The starting design is a 63-residue minibinder that lays two helices against its target, a Lachnospiraceae protein containing a sporulation initiation factor Spo0A C-terminal domain.

Target: MHKYQSYERELKKILIHMGITPNYRGYDYIVLAIQLSFENPARLQYVTKELYPVIGKKYRTDWRAVEHSIRVTILRSWESDPTRFEKFLGMRNKEKPSAGKFLAALYAYLLIEFEEEAI

Starting design: DSVDARRMRLLVVALADLARNGLASRDQVRALRQAGLKYFNGEVDGDDDEAWNEIMRLVAAFA

Structure prediction before any mutation:
């Protein structure tokens, strides 16, 4: 119970620290994308078929508009301070990451912190 | 979609499978993620494909 709320709180904290705030359309899409990835990580393998269309259905838009909004949001964060991508996600890139790469990196960071260790 | 982006997504899905099925400890999953990040950040020596294949061999050893 508590760990599911903890991952969402940490996710939103990371996004705000990266300059990705709730006033951006892409913020809601990223939050839902990570939630869907925790439900079924395989969605990240096929984002245009398994992830973005699900988000589009919820927000009454098509998957290309979802991807575009996420890409614009990443671009704004990158242009503001690209060092945040290394700081929070470990990504040292010469160019901004694609939407799919960003979402995978973000999910992987949260997975390690919030997935219960098997005994 | 770039080769690196596809490889990143593939690795992340594999790490999720290891963690969720209890096939690797949290510390082992963290180490595999760090190895992947070194590769994606261009911090590996030698051939690019061989470096990637070594990461995937390490992942497969837990499955």
């Amino acid at each position: 119970m508590h760990k599911y709320q903890s991952y969402e709180r940490e996710l939103k904290k990371i996004l705000i620290h990266m300059g990705i705030t709730p006033n951006y359309r892409g913020y809601d899409y990223i939050v839902l994308a990570i939630q869907l990835s925790f439900e079924n990580p395989a969605r990240l393998q096929y984002v245009t078929k398994e992830l973005y269309p699900v988000i589009g259905k919820k927000y009454r838009t098509d998957w290309r508009a979802v991807e575009h909004s996420i890409r614009v949001t990443i671009l704004r964060s990158w242009e503001s301070d690209p060092t945040r991508f290394e700081k929070f996600l470990g990504m040292r890139n010469k160019e901004k990451p694609s939407a799919g790469k960003f979402l995978a990196a973000l999910y992987a960071y949260l997975l390690i912190e919030f997935e219960e260790e098997a005994i | 979609d770039s080769v690196d982006a596809r490889r990143m997504r593939l690795l992340v899905v594999a790490l999720a499978d290891l963690a969720r099925n209890g096939l690797a400890s949290r510390d082992q999953v963290r180490a595999l993620r760090q190895a992947g990040l070194k590769y994606f950040n261009g911090e590996v020596d030698g051939d690019d494909d061989e470096a990637w294949n070594e990461i995937m061999r390490l992942v497969a050893a837990f499955a």

On the binder's first helix, M8, R9, V12, V13, A16 and R20 cover a surface that includes target P41, L44, K101 and Y107. The second helix runs from target I112 to the loop holding G90 and R92, and just beyond that helix, binder E43 pairs with target R92. All structures and binding outcomes here are computed predictions, not measurements.

## Step 1: M8K

Consider M8K. Relative to the starting design, predicted affinity is sharply lowered. Binder M8 rests against target K101, and with lysine there the complex has no reliable pose. Methionine can lie along the hydrocarbon stem of a lysine, whereas a second positive charge probably repels it.

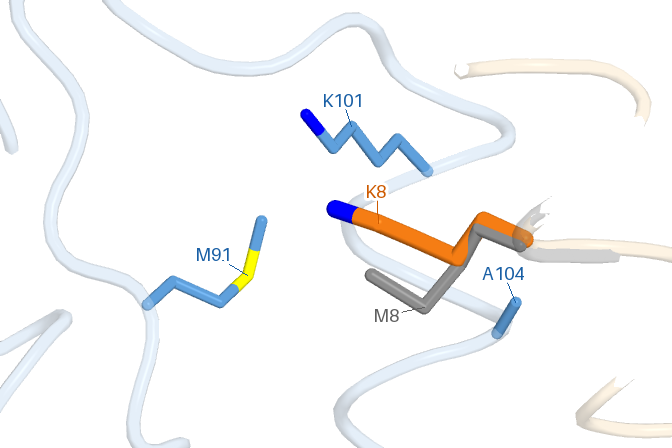
M8K overlaid on the earlier pose, with the old side chain in gray, the new one in orange and target M91, K101 and A104 in blue. Dashes in these pictures mark polar contacts in a single prediction; the description keeps to bonds found in a majority of the models.

## Step 2: A16E

For A16E, the predicted verdict is a badly impaired binder. The alanine, on the first helix, nestles against target P41 and Y107, while the variant finds no convincing placement. Glutamate brings both bulk and charge, and either could be unwelcome beside those rings.

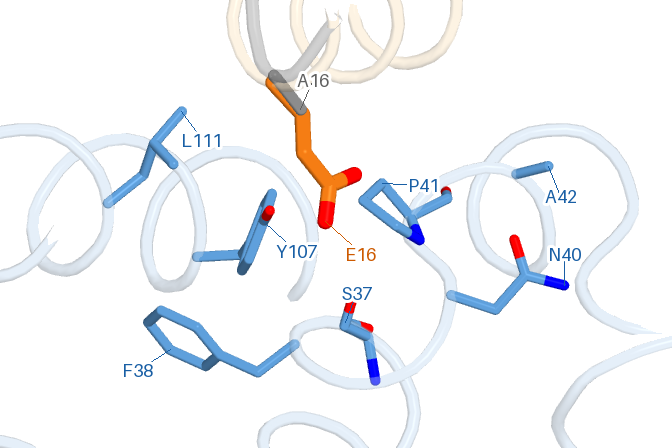
A16E overlaid on the earlier pose, near target P41, Y107 and L111.

## Step 3: N41E

Next is N41E, and the predicted call is reduced binding. Binder N41, on the second helix, hydrogen-bonds to the backbone of target G90 and R92. Glutamate still touches G90 but makes neither bond, plausibly because it lacks asparagine's hydrogen donor and reaches farther. Binder R33 also loses its bond to the backbone of target L89.

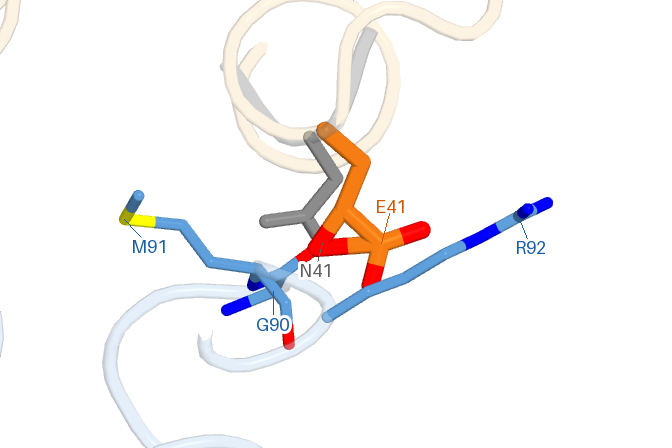
N41E beside target G90, M91 and R92.

## Step 4: R33K

With R33K, modelled binding is greatly weakened relative to the best design so far. This second-helix arginine bonds to the backbone of target L89 and leans on A108, Y109 and I112. Lysine keeps only I112, suggesting that arginine's reach and flat tip matter beyond its charge. Binder D4 gains a salt bridge to target R92, but binder N41 loses its backbone bonds.

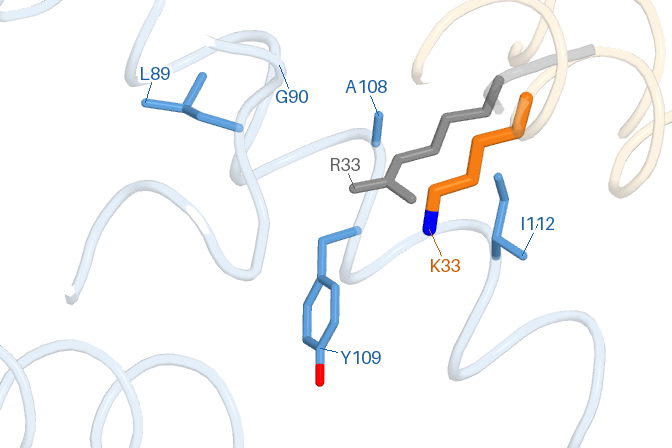
R33K among target L89, A108, Y109 and I112.

## Step 5: E43P

E43P is expected to weaken the complex severely. In a binder loop, E43 forms a salt bridge with target R92, and the proline variant cannot be placed with confidence. Proline removes the charge and restricts the backbone, so either change may be responsible.

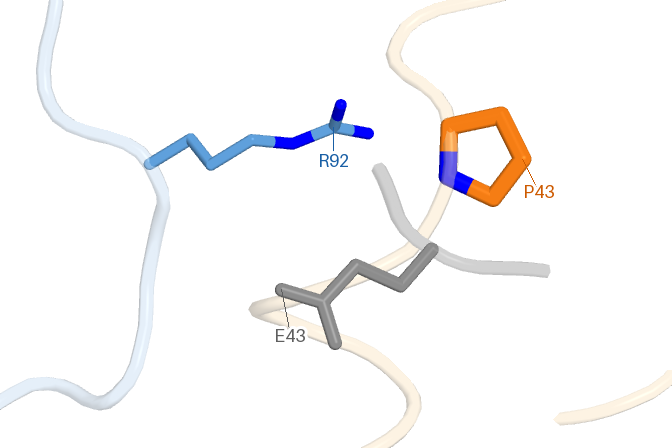
E43P with target R92.

## Step 6: A16G

A16G may, by prediction, render the binder less potent. Where alanine sits snugly on target P41 and Y107, glycine only grazes them and L111. New contacts from binder V13 and A19 apparently do not compensate. The missing methyl probably leaves a gap, and glycine also tends to destabilize helices.

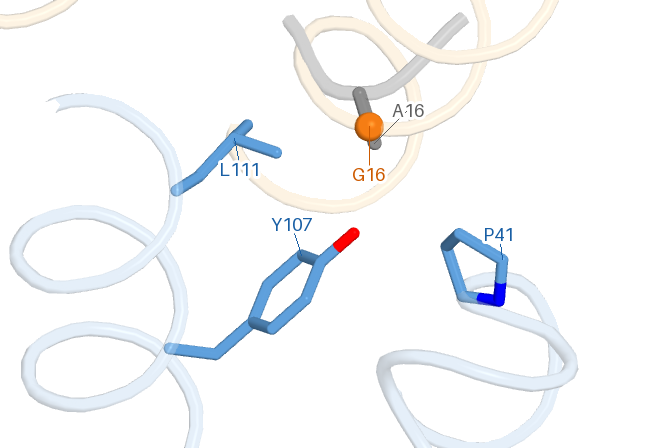
A16G facing target P41, Y107 and L111.

## Step 7: A16Y

Take A16Y: computed affinity falls far below that of the best design so far. Alanine's fit against target P41 and Y107 gives way to an uncertain pose. Tyrosine is uncharged, so its size is the likely problem.

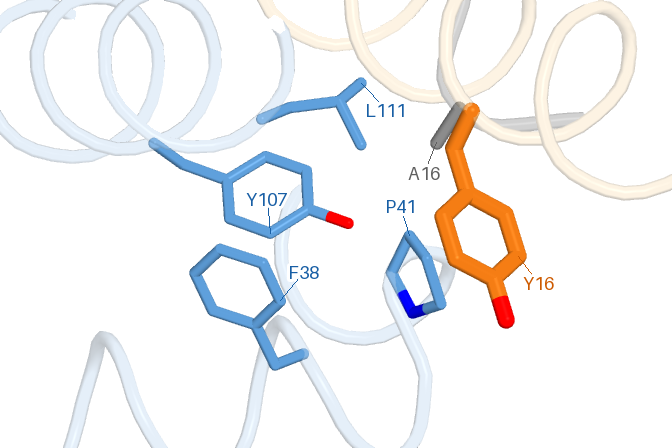
A16Y with target F38, P41, Y107 and L111.

## Step 8: N41Q

The modelled verdict on N41Q is a strongly impaired binder. Glutamine touches target G90 and M91 but does not reproduce asparagine's backbone bonds, and binder R26 and R33 lose theirs to target I112 and L89. Since the amide is retained, one extra methylene seems enough to upset the geometry.

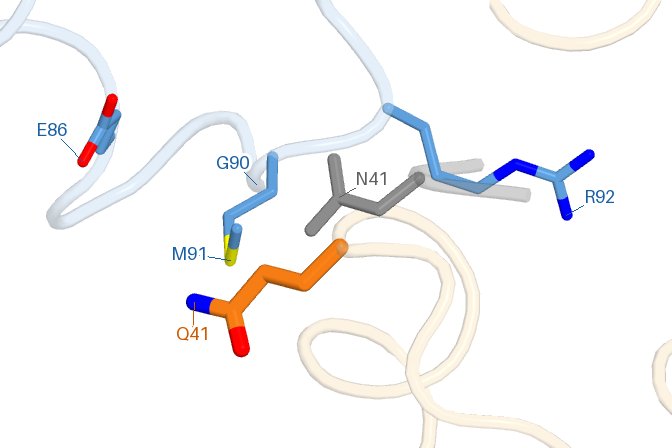
N41Q beside target E86, G90, M91 and R92.

## Step 9: V13T

For V13T, the prediction is reduced binding. On the first helix, V13 contacts target A42 and Q45, while threonine keeps only Q45. The two side chains have similar shapes, so a hydroxyl is probably a poorer partner than a methyl for this patch.

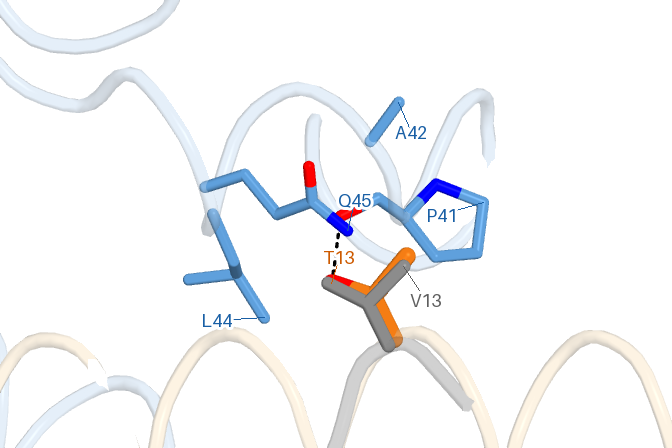
V13T near target P41, A42, L44 and Q45.

## Step 10: A16L

A16L leaves predicted binding much weaker than in the best design so far, which is still the original. No dependable pose replaces alanine's contacts with target P41 and Y107. Even a nonpolar side chain seems too large here, and together with the glycine result this suggests room for about one methyl.

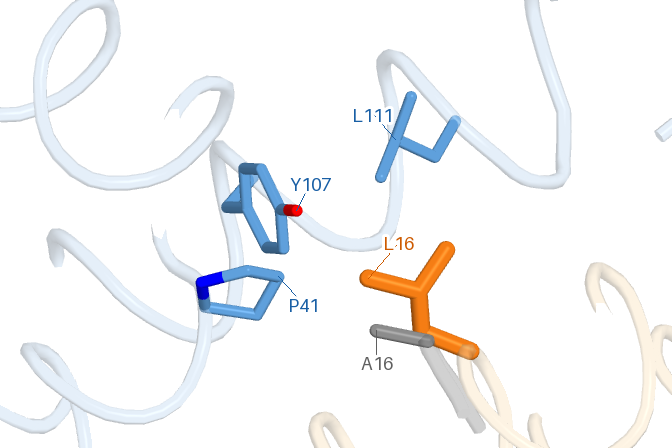
A16L facing target P41, Y107 and L111.

## Step 11: R20E

R20E is expected to strengthen the complex, and it is carried forward. On the first helix, R20 bonds to the backbone of target F38 and touches P41 and E115, whereas glutamate makes no lasting contact. Elsewhere, binder L15 now meets target I112, and binder R30 and R33 reach target E113. The local contacts do not explain the gain, though releasing the arginine may let the helices settle better.

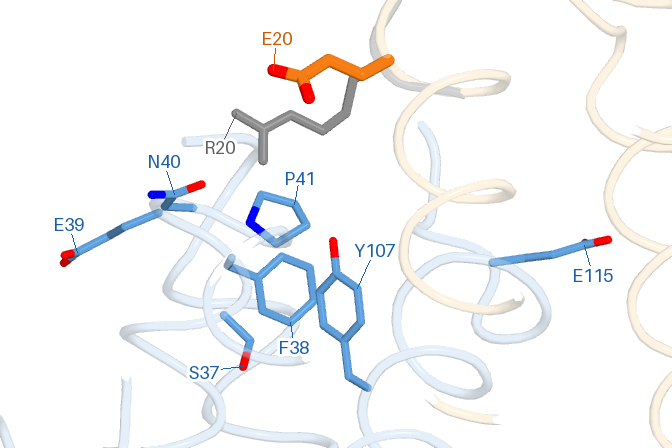
R20E with target F38, P41, Y107 and E115.

## Step 12: E43R

Added to the R20E design, E43R is predicted to make the binder far less potent. The glutamate's salt bridge to target R92 is no longer possible, and no clear binding pose emerges. Two facing arginines probably turn attraction into repulsion.

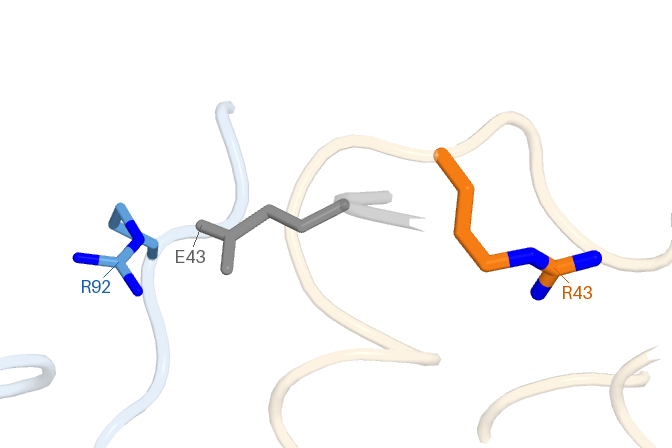
E43R overlaid on the earlier pose, beside target R92.

## Step 13: E43K

Consider E43K. Against the best design so far, predicted affinity drops steeply. Lysine cannot replace glutamate as a partner for target R92, and the binder's placement again becomes uncertain. Similar results from two differently shaped basic side chains point to charge as the cause.

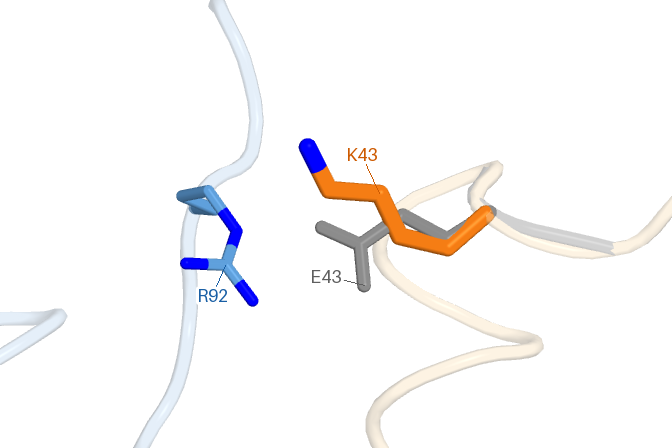
E43K overlaid on the earlier pose, beside target R92.

## Step 14: A5S

For A5S, the computed verdict is an improved binder, and the mutation joins R20E. Early in the first helix, A5 only brushes target S98 and K101. Serine hydrogen-bonds to S98, and binder R9 gains a bond to the backbone of target Q45. The hydroxyl appears to reach an available polar partner while adding little bulk.

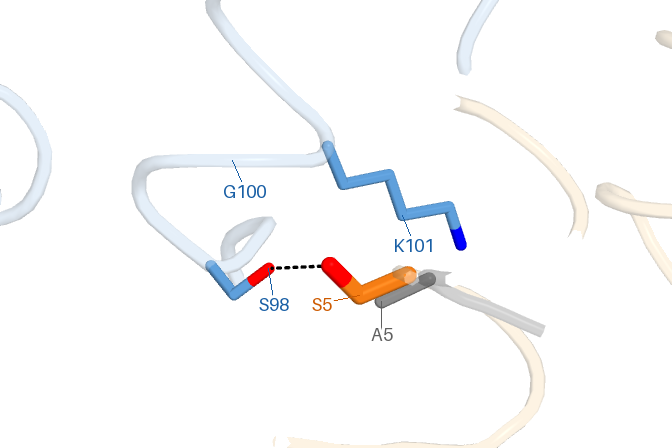
A5S near target S98, G100 and K101.

## Step 15: L37T

Turning to L37T, the predicted call is greatly reduced binding compared with A5S/R20E. On the second helix, L37 covers target G90, which threonine scarcely reaches, and binder R33 loses its bond to target L89. Glycine leaves its backbone exposed, and covering it probably takes a longer nonpolar side chain.

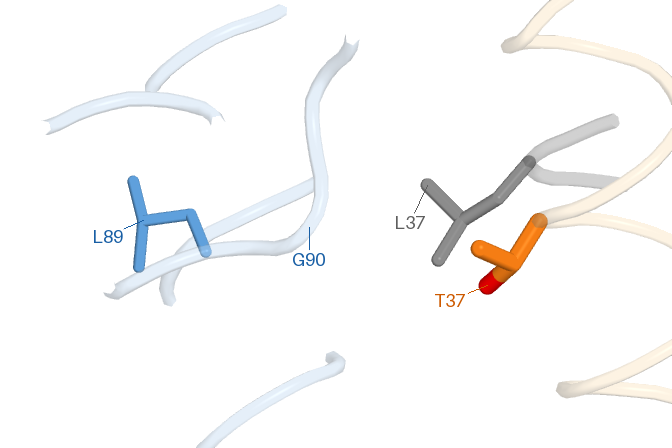
L37T beside target L89 and G90.

## Step 16: L37A

With L37A, computed binding is severely weakened relative to the best design so far. Alanine retains little of leucine's contact with target G90, and the bond from binder R33 to target L89 disappears again. Alanine has no hydroxyl to blame, so lost reach is the likelier explanation for both substitutions.

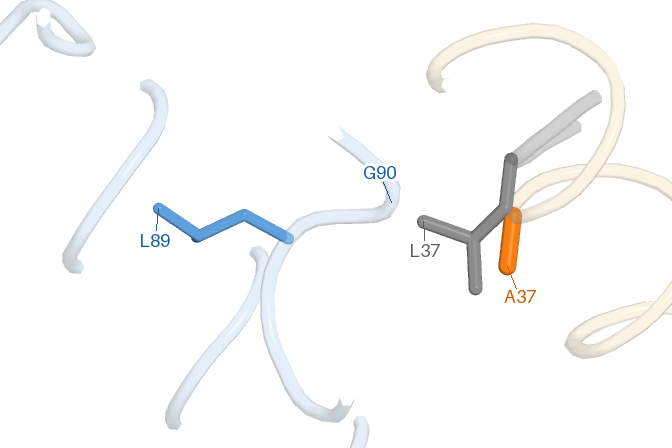
L37A beside target L89 and G90.

## Step 17: S5R

S5R is expected to weaken the complex greatly. Serine bonds to target S98, but the arginine variant has no trustworthy pose. Its long, positive side chain may crowd the site or repel nearby target K101.

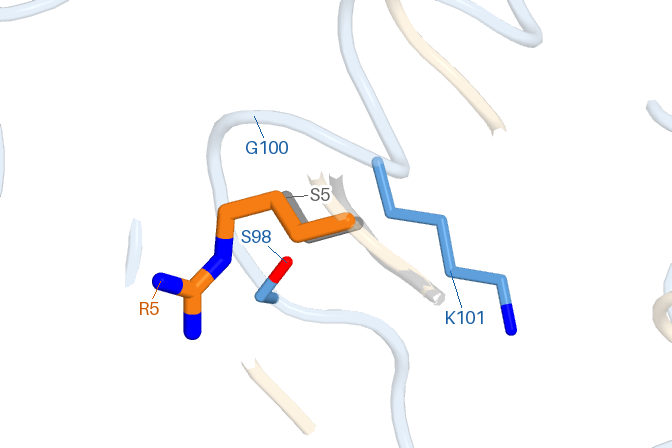
S5R overlaid on the earlier pose, near target S98, G100 and K101.

## Step 18: E43D

E43D is predicted to leave the binder about as potent as the best design so far, and it is not adopted. Aspartate preserves the salt bridge with target R92. Negative charge seems to matter more than length, perhaps because the binder loop and the target arginine can adjust.

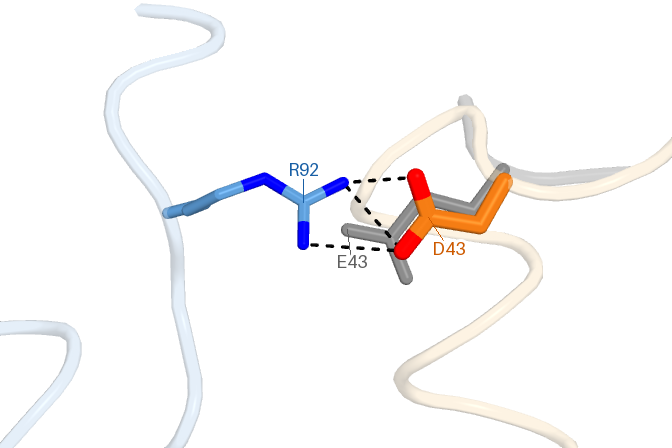
E43D with target R92.

## What the target wants

The best design overall is A5S/R20E, with a confidently modelled interface and far better predicted binding than the start.

Final design: DSVDSRRMRLLVVALADLAENGLASRDQVRALRQAGLKYFNGEVDGDDDEAWNEIMRLVAAFA

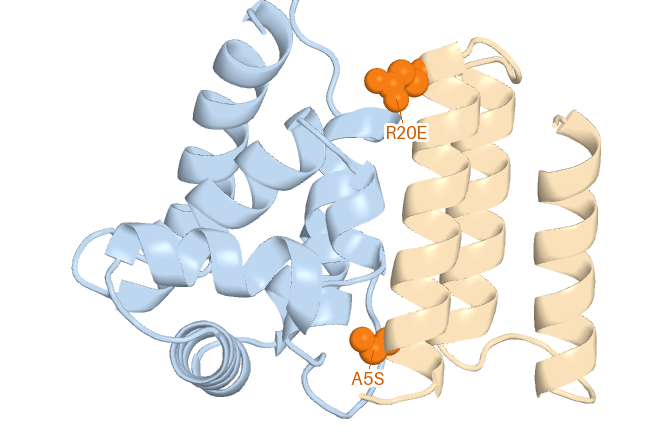
The final complex, with the target in pale blue, the binder in pale orange and the A5S/R20E side chains as orange spheres.

On the binder's first helix, the predictions favor a small hydrogen-bonding serine at position 5, nonpolar M8 and V13, and alanine at 16 against target P41 and Y107. Glutamate is preferred to arginine at 20, despite making no steady contact. Binder R9 and V12 also sit in the interface but remain untested, as do L15, R26, V29 and R30 around target I112.

Along the target's L89 to R92 stretch, the predictions favor binder R33 and N41 for backbone hydrogen bonds, L37 to cover target G90, and either acidic residue at 43. They argue against positive charge at binder positions 5, 8 and 43, proline at 43, a polar swap at 13, anything larger or smaller than alanine at 16, and shorter side chains at 37. Even conservative swaps such as R33K and N41Q are disfavored where a side chain must meet the target's backbone.